# Substitutions in a nanobody against an AlpA family phage regulatory protein

The target is an AlpA family phage regulatory protein from an uncultured Caudovirales phage.

Target sequence: MSNSGRMSKSQIDWDMIDTYAELKGVSYWARRKWRQRNHVPHKWRIGLVWWSAGRISLKWFQDMDKQNQEEAA

Starting nanobody, numbered sequentially along the chain: QVQLQESGGGLEQPGGSLRLSCATSGVTSSNFVIGWYRQAPGKQRELVATFGGESNPLYADFVEGRFTISRDNAKNTVYLQMNGLRPEDTAVYYCHALNLVRRDRPTPKYWGQGTQVTVSS

Predicted structure:
């Protein structure tokens, strides 16, 4: 079956995050930087978990931060 | 086979009400982010209201409690109840859906053709 979740999860999730951030008045440039840098500022994370009904989860953000640490190393 | 069809726009006076409808096909509440955008002449398209999960609505600040997004899953319809209309609400209103389940391709996005709302004194 399919199960290359590595690419498609990231893109779908970022489109959800972009929708949330747009509604919250985050500028296009800031949202573009979040995606480019693979980093969502902490102030938005709880609201995203709530709005997405957990589709964007606390674990999602933990995995994001871990990926950033691995790439910086 | 995703289709979105808006209706319910029209001409209204300030303080009036309209209910917009978005008839959907091929859309389920758990597999799509769905919501409403608007675009006034000379302005950028802006998000008005959206569901992120099945029943988690969120609104732009300019709504100021005047609009309510809702859905009727039995009729496959999403609504925007607009109360307390102001001239600055004049715009074309678009239904929008973002597919959350396609994994091997860019996330599919769908738009209706729009319905005009005009608020004039």
């Amino acid at each position: 079956m399919s199960n290359s979740g590595r690419m498609s999860k990231s893109q779908i999730d970022w489109d959800m995050i972009d929708t949330y951030a747009e509604l919250k008045g985050v500028s296009y440039w800031a949202r573009r930087k979040w995606r480019q840098r693979n980093h969502v500022p902490h102030k938005w994370r709880i609201g995203l978990v709530w709005w997405s009904a957990g589709r964007i989860s606390l674990k999602w953000f933990q995995d994001m931060d871990k990926q950033n640490q691995e790439e910086a190393a | 086979q995703v289709q979105l069809q808006e209706s319910g726009g029209g001409l209204e006076q300030p303080g009036g009400s309209l209910r917009l409808s978005c008839a959907t096909s091929g859309v389920t509440s758990s597999n799509f982010v769905i919501g409403w955008y608007r675009q006034a002449p000379g302005k950028q398209r802006e998000l008005v209201a959206t569901f992120g999960g099945e029943s988690n609505p969120l609104y732009a600040d300019f709504v100021e409690g005047r609009f309510t997004i809702s859905r009727d899953n039995a009729k496959n319809t999403v609504y925007l109840q607009m109360n307390g209309l102001r001239p600055e609400d004049t715009a074309v209103y678009y239904c929008h859906a973002l597919n959350l389940v396609r994994r091997d391709r860019p996330t599919p996005k769908y738009w209706g053709q729009g319905t005009q709302v005009t608020v004039s004194s």

All structures and binding outcomes described here are computational predictions, and none has been measured.

(1) The first mutant places G53A, N56P and P106K in the starting nanobody, the initial template. Binder Gly53 and Asn56 hydrogen-bond to the target backbone at Trp51 and Trp50, respectively, while Pro106 grazes target Gln11. Incorporating these substitutions is predicted to reduce affinity. No reliable pose emerges, perhaps partly because proline cannot reproduce the asparagine's hydrogen bond.

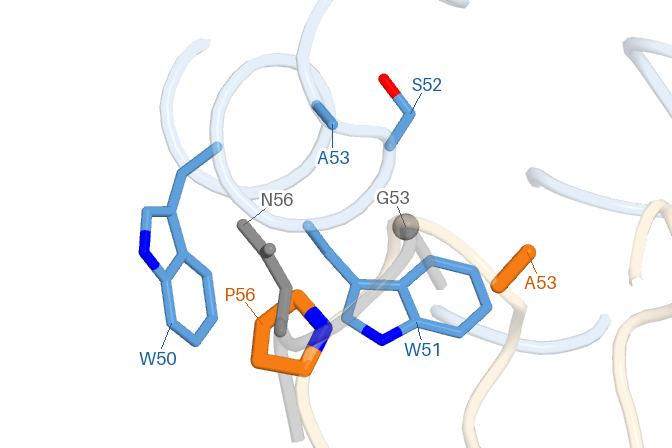
N56P and G53A beside target Trp50 and Trp51, with old side chains gray, new ones orange and target residues blue. Dashes in these pictures mark polar contacts in a single prediction; only those that persist from model to model count as bonds in the text.

(2) N56F and L58Y introduce rings where binder Asn56 meets target Trp50 and Trp51, and Leu58 meets target Tyr20, Leu23, Lys24 and Trp51. It seems that this pair, placed in the template, is highly unfavorable to predicted binding. The nanobody cannot be placed with confidence; the rings may be too bulky.

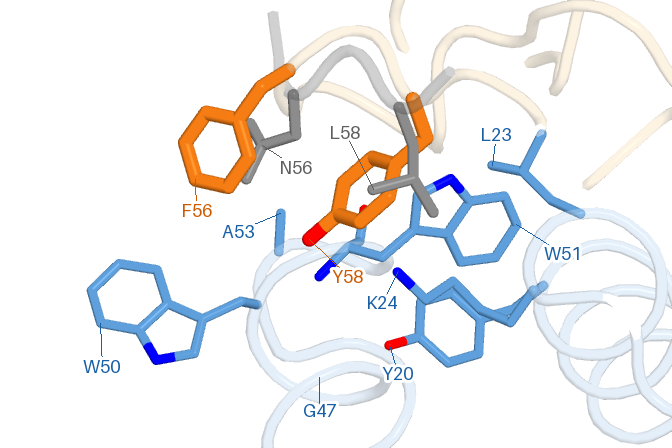
L58Y and N56F near target Tyr20, Leu23, Lys24, Trp50 and Trp51.

(3) N56Y accompanies L100R and T107S. Binder Asn56 bonds to target Trp50, Leu100 rests against target Ile12, Met16 and Arg55, and Thr107 hydrogen-bonds to target Asp15. The change seems to hurt modelled binding. The new contacts are uncertain, although target Arg55 might repel the incoming arginine.

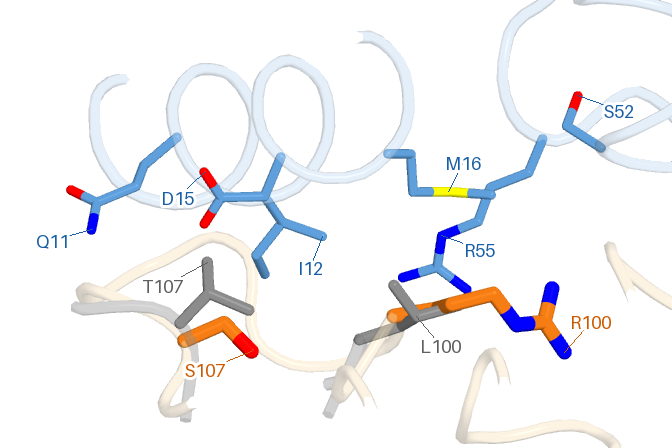
L100R and T107S, overlaid on the template's pose, near target Ile12, Asp15 and Arg55.

(4) L98H and T107S replace binder Leu98, which contacts target Asp15 and Met16, and Thr107, which contacts target Ile12 and Asp15. Incorporating both is expected to lower affinity. With no dependable pose, the cause remains unresolved.

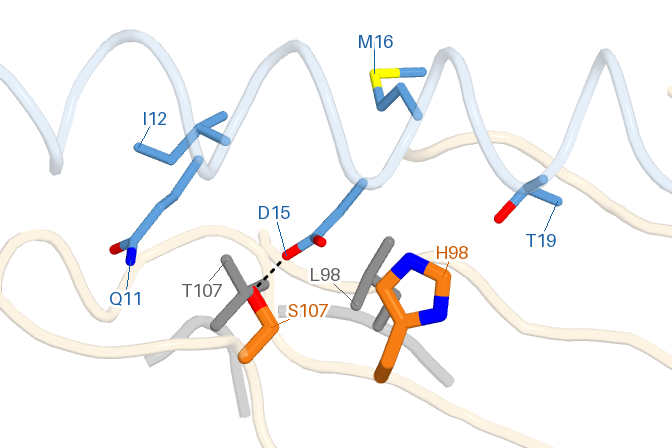
T107S and L98H near target Ile12, Asp15 and Met16.

(5) L58V, L100Y and T107I alter side chains lying against target Leu23, Met16 and Asp15, respectively. In the template, they appear unfavorable to computed binding. The docking is uncertain, but isoleucine lacks threonine's hydroxyl, which could cost the hydrogen bond to Asp15.

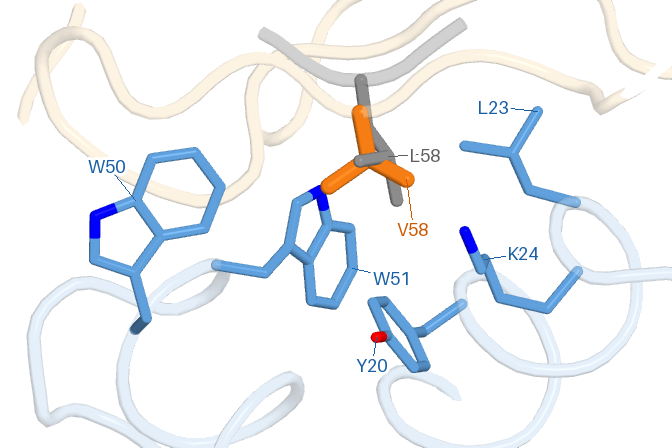
L58V near target Tyr20, Leu23, Lys24 and Trp51.

(6) L58D is paired with P108T. Binder Leu58 touches target Tyr20, Leu23, Lys24 and Trp51, whereas Pro108 has no consistent partner. The change seems to help predicted binding greatly, and this mutant becomes the template. Asp58 retains contact with Leu23 and forms a salt bridge with Lys24, while Thr108 remains unengaged. Binder Thr50 trades packing for a hydrogen bond to target Trp51, Tyr59 gains a backbone hydrogen bond with target Lys24, and Asn56 reaches target Ala53. Charge pairing probably outweighs the lost hydrophobic contact, although neither substitution is tested alone.

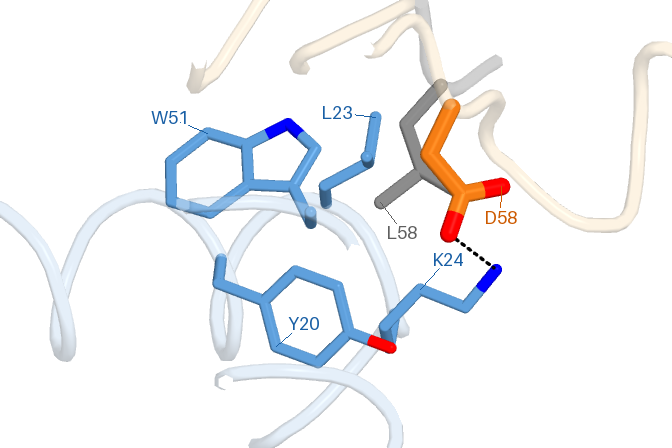
L58D near target Tyr20, Leu23, Lys24 and Trp51.

(7) T50M and G52V enlarge binder Thr50, hydrogen-bonded to target Trp51, and Gly52, which skims target Met16, Trp51 and Ser52. Incorporating them is predicted to reduce affinity sharply. No convincing complex results; crowding around the tryptophan and loss of the threonine hydroxyl are both plausible causes.

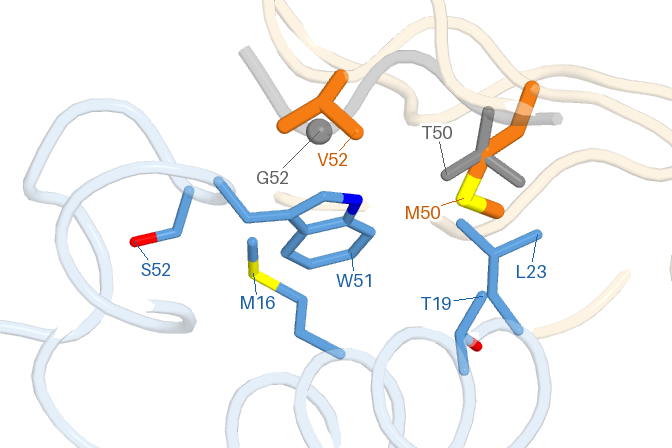
T50M and G52V near target Met16, Trp51 and Ser52.

(8) D58L, L100I and R102F replace the aspartate paired with target Lys24, the leucine against target Ile12, Met16 and Arg55, and an arginine grazing Ile12. It seems that these are strongly unfavorable to modelled binding. Binder Leu58 recovers packing with target Tyr20 and Trp51, but both the salt bridge and the backbone bond with Lys24 vanish. Binder Ile100 loses the Ile12 packing, and Phe102 stays peripheral. This supports the value of Asp58 without isolating it.

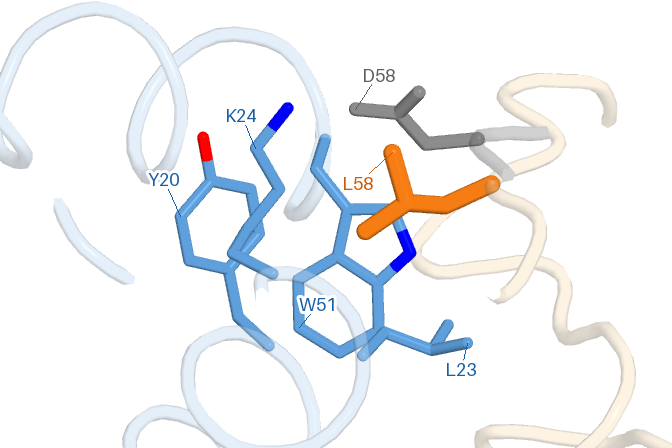
D58L near target Tyr20, Leu23, Lys24 and Trp51.

(9) T50N and G52N put amides at the binder positions that respectively bond to and brush target Trp51. The change seems to hurt computed binding badly. The pose is unresolved, but since polar and nonpolar replacements fare alike, limited space is a reasonable inference.

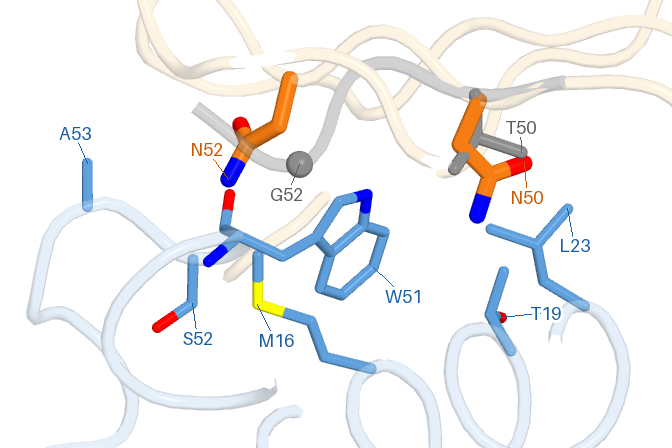
G52N and T50N, overlaid on the template's pose, near target Trp51 and Ser52.

(10) T50I, F51S and L98M affect binder Thr50, bonded to target Trp51, Phe51, marginally touching that tryptophan, and Leu98, against target Asp15. Incorporating them is expected to weaken affinity. Ile50 contacts target Thr19, Leu23 and Trp51, and Met98 adds target Met16. However, binder Gly53 and Tyr59 lose their backbone hydrogen bonds, suggesting that extra packing does not compensate for disturbed backbone alignment.

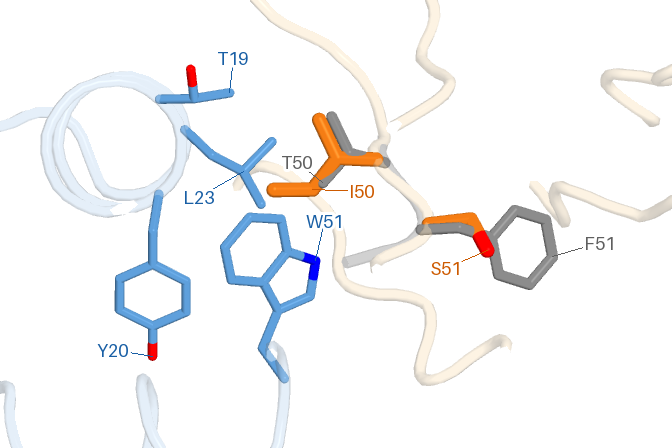
T50I and F51S near target Thr19, Leu23 and Trp51.

(11) V33A, N56T and D58L alter binder Val33, against target Met16 and Trp51, Asn56, bonded to target Trp50, and Asp58, paired with target Lys24. Placed in the template, they appear very unfavorable to predicted binding. No trustworthy pose remains; removing the salt bridge while trimming the valine may compound the damage.

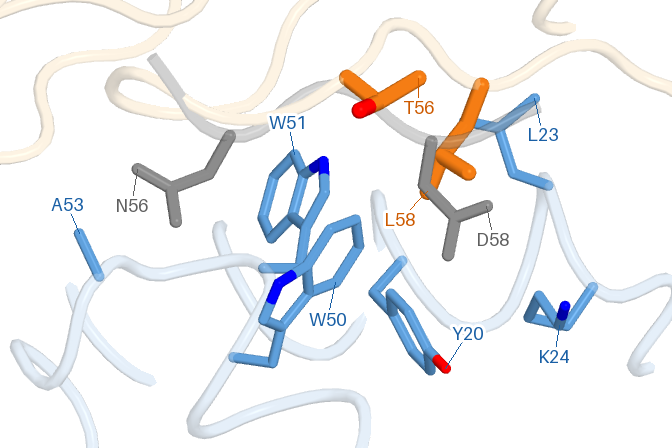
D58L and N56T near target Lys24, Trp50 and Trp51.

(12) T50W comes with R103H and D104W. Binder Thr50 bonds to target Trp51, Arg103 lightly touches target Ser8 and Ile12, and Asp104 lacks a lasting contact. The change seems to hurt modelled binding severely. The geometry is uncertain, but an indole at binder position 50 may simply not fit.

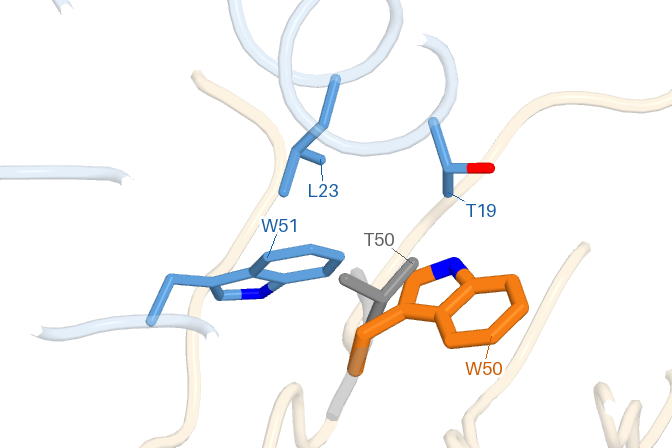
T50W near target Thr19, Leu23 and Trp51.

(13) L98I and R103W replace the leucine against target Asp15 and the arginine skirting target Ser8 and Ile12. Incorporating both is predicted to reduce affinity. Binder Ile98 contacts target Thr19 instead, and Trp103 finds no stable partner. Altered branching or loss of the arginine could be responsible.

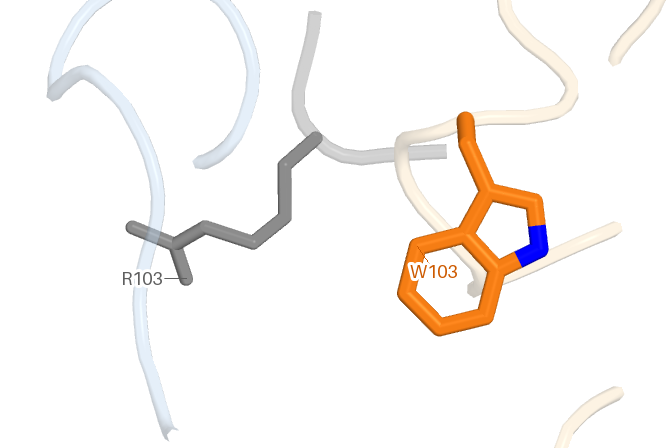
R103W, with the template overlaid on the mutant's pose and no target residue near enough to draw.

(14) F51W, N56I and L100E change binder Phe51, grazing target Trp51, Asn56, bonded to target Trp50, and Leu100, against target Ile12, Met16 and Arg55. It seems that the combination is markedly unfavorable to computed binding. No contacts can be assigned reliably, but isoleucine has no hydrogen-bonding side chain, and glutamate probably suits the nonpolar Ile12 and Met16 poorly.

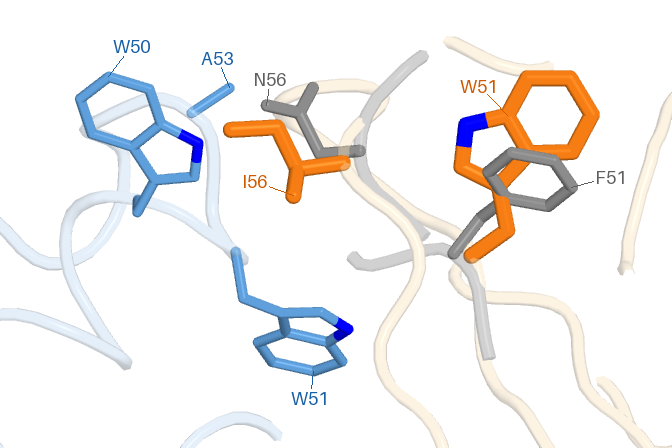
N56I and F51W, overlaid on the template's pose, near target Trp50, Trp51 and Ala53.

(15) F51Y, N56H and Y59F involve binder Phe51, at the edge of target Trp51, Asn56, touching target Trp50, Trp51 and Ala53, and Tyr59, backbone-bonded with target Lys24. The change seems to hurt predicted binding. His56 preserves the Trp50 hydrogen bond but leaves Ala53, Phe59 loses the Lys24 bond, and Tyr51 remains marginal. Binder Thr107 also loses its bond to target Asp15. A small displacement may be involved, since removing tyrosine's hydroxyl should not directly break a backbone bond.

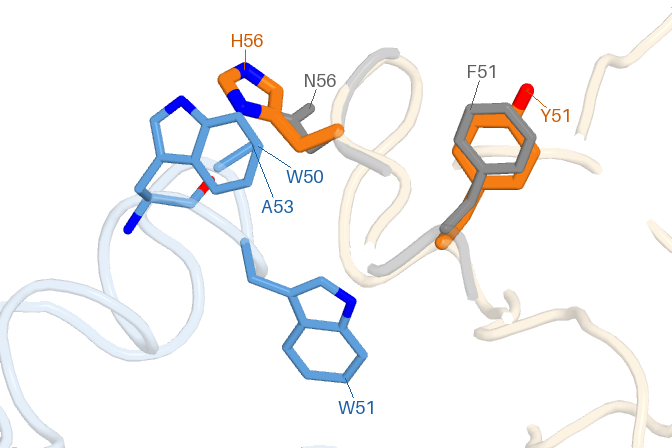
N56H and F51Y near target Trp50, Trp51 and Ala53.

(16) V33K, Y59W and R105L replace binder Val33, against target Met16 and Trp51, Tyr59, bonded to target Lys24, and the unengaged Arg105. Incorporating them is expected to reduce affinity greatly. The nanobody shifts: Lys33 grazes target Glu22, Trp59 has no steady partner, and Leu105 meets target Met16. Binder Gly53 and Asn56 lose their hydrogen bonds, possibly because the hydrophobic site cannot accommodate a charged lysine.

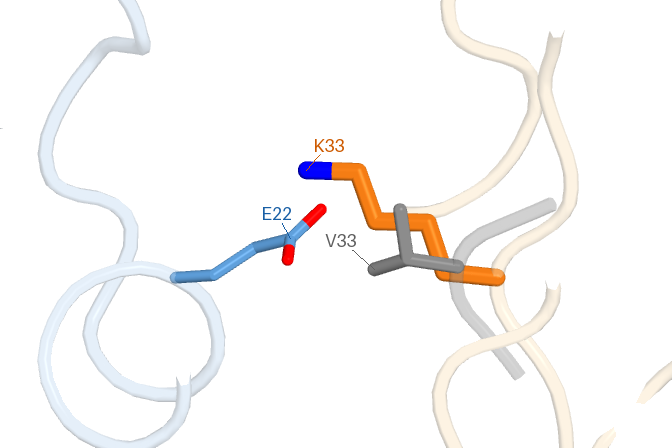
V33K near target Glu22, with the template overlaid on the mutant's pose.

(17) P57A, R102S and K109R alter binder Pro57, brushing target Trp51, Arg102, brushing target Ile12, and Lys109, which has no persistent contact. In the template, they appear favorable to predicted binding, and all three are carried forward. Ala57 lightly touches target Trp50 and Trp51, Ser102 target Met7 and Ile12, and Arg109 target Asp15, Asp18 and Thr19. Binder Thr107 loses its Asp15 bond. Attraction between Arg109 and the aspartates may contribute, but these faint contacts do not clearly explain the gain.

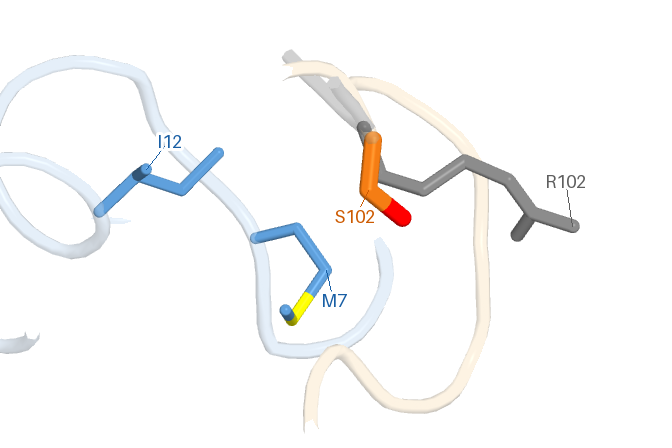
R102S near target Met7 and Ile12.

(18) L100A and T107N replace binder Leu100, against target Ile12, Met16 and Arg55, and the now unengaged Thr107. The change seems to hurt modelled binding. Ala100 scarcely reaches those three residues, and Asn107 stays free. Binder Arg109 gains a salt bridge with target Asp18, which apparently cannot offset the lost packing.

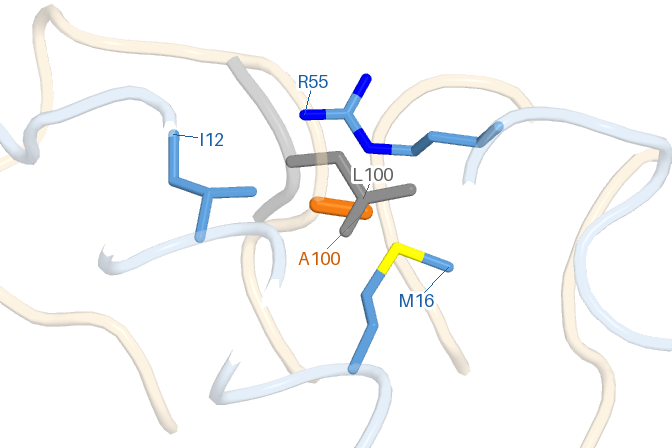
L100A near target Ile12, Met16 and Arg55.

The best design is mutant 17, which carries P57A, L58D, R102S, P108T and K109R and is predicted to bind far better than the starting nanobody.

Final sequence: QVQLQESGGGLEQPGGSLRLSCATSGVTSSNFVIGWYRQAPGKQRELVATFGGESNADYADFVEGRFTISRDNAKNTVYLQMNGLRPEDTAVYYCHALNLVSRDRPTTRYWGQGTQVTVSS

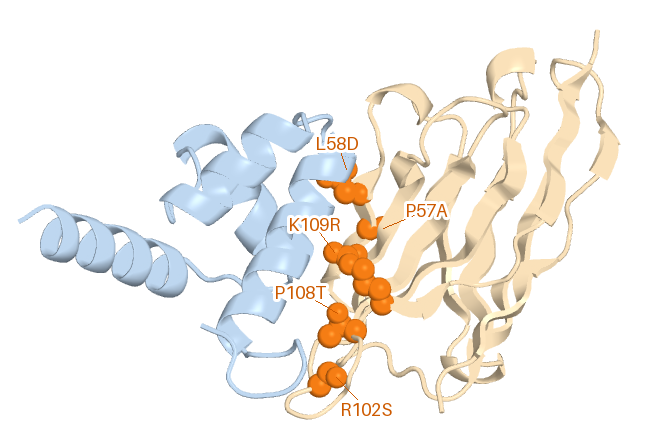
The final complex, with the target pale blue, the binder pale orange and side chains differing from the start as orange spheres.

The predictions favor a binder that fits closely around target Trp51 and offers a negative charge to target Lys24. In the confidently modelled final complex, binder Asp58 supplies that charge, supported by the backbone bond from Tyr59. Compact binder residues surround the tryptophan: hydrophobic Val33, Thr50, backbone-paired Gly53, and Asn56, which hydrogen-bonds to the backbone of target Trp50. Leucine is preferred at binder position 98, against target Asp15, and at 100, against target Ile12, Met16 and Arg55, while binder Thr108 now reaches target Met7. In the nanobody framework, Tyr37 bonds to target Glu22 and Leu47 covers target Thr19, Glu22 and Leu23, although neither is varied.

The predictions disfavor larger side chains at binder positions 50 and 52, replacement of Asn56, charge at 33 or 100, shortening of Leu100, and packing gained at the expense of backbone hydrogen bonds. Because every mutant combines substitutions, these preferences at individual positions remain inferences.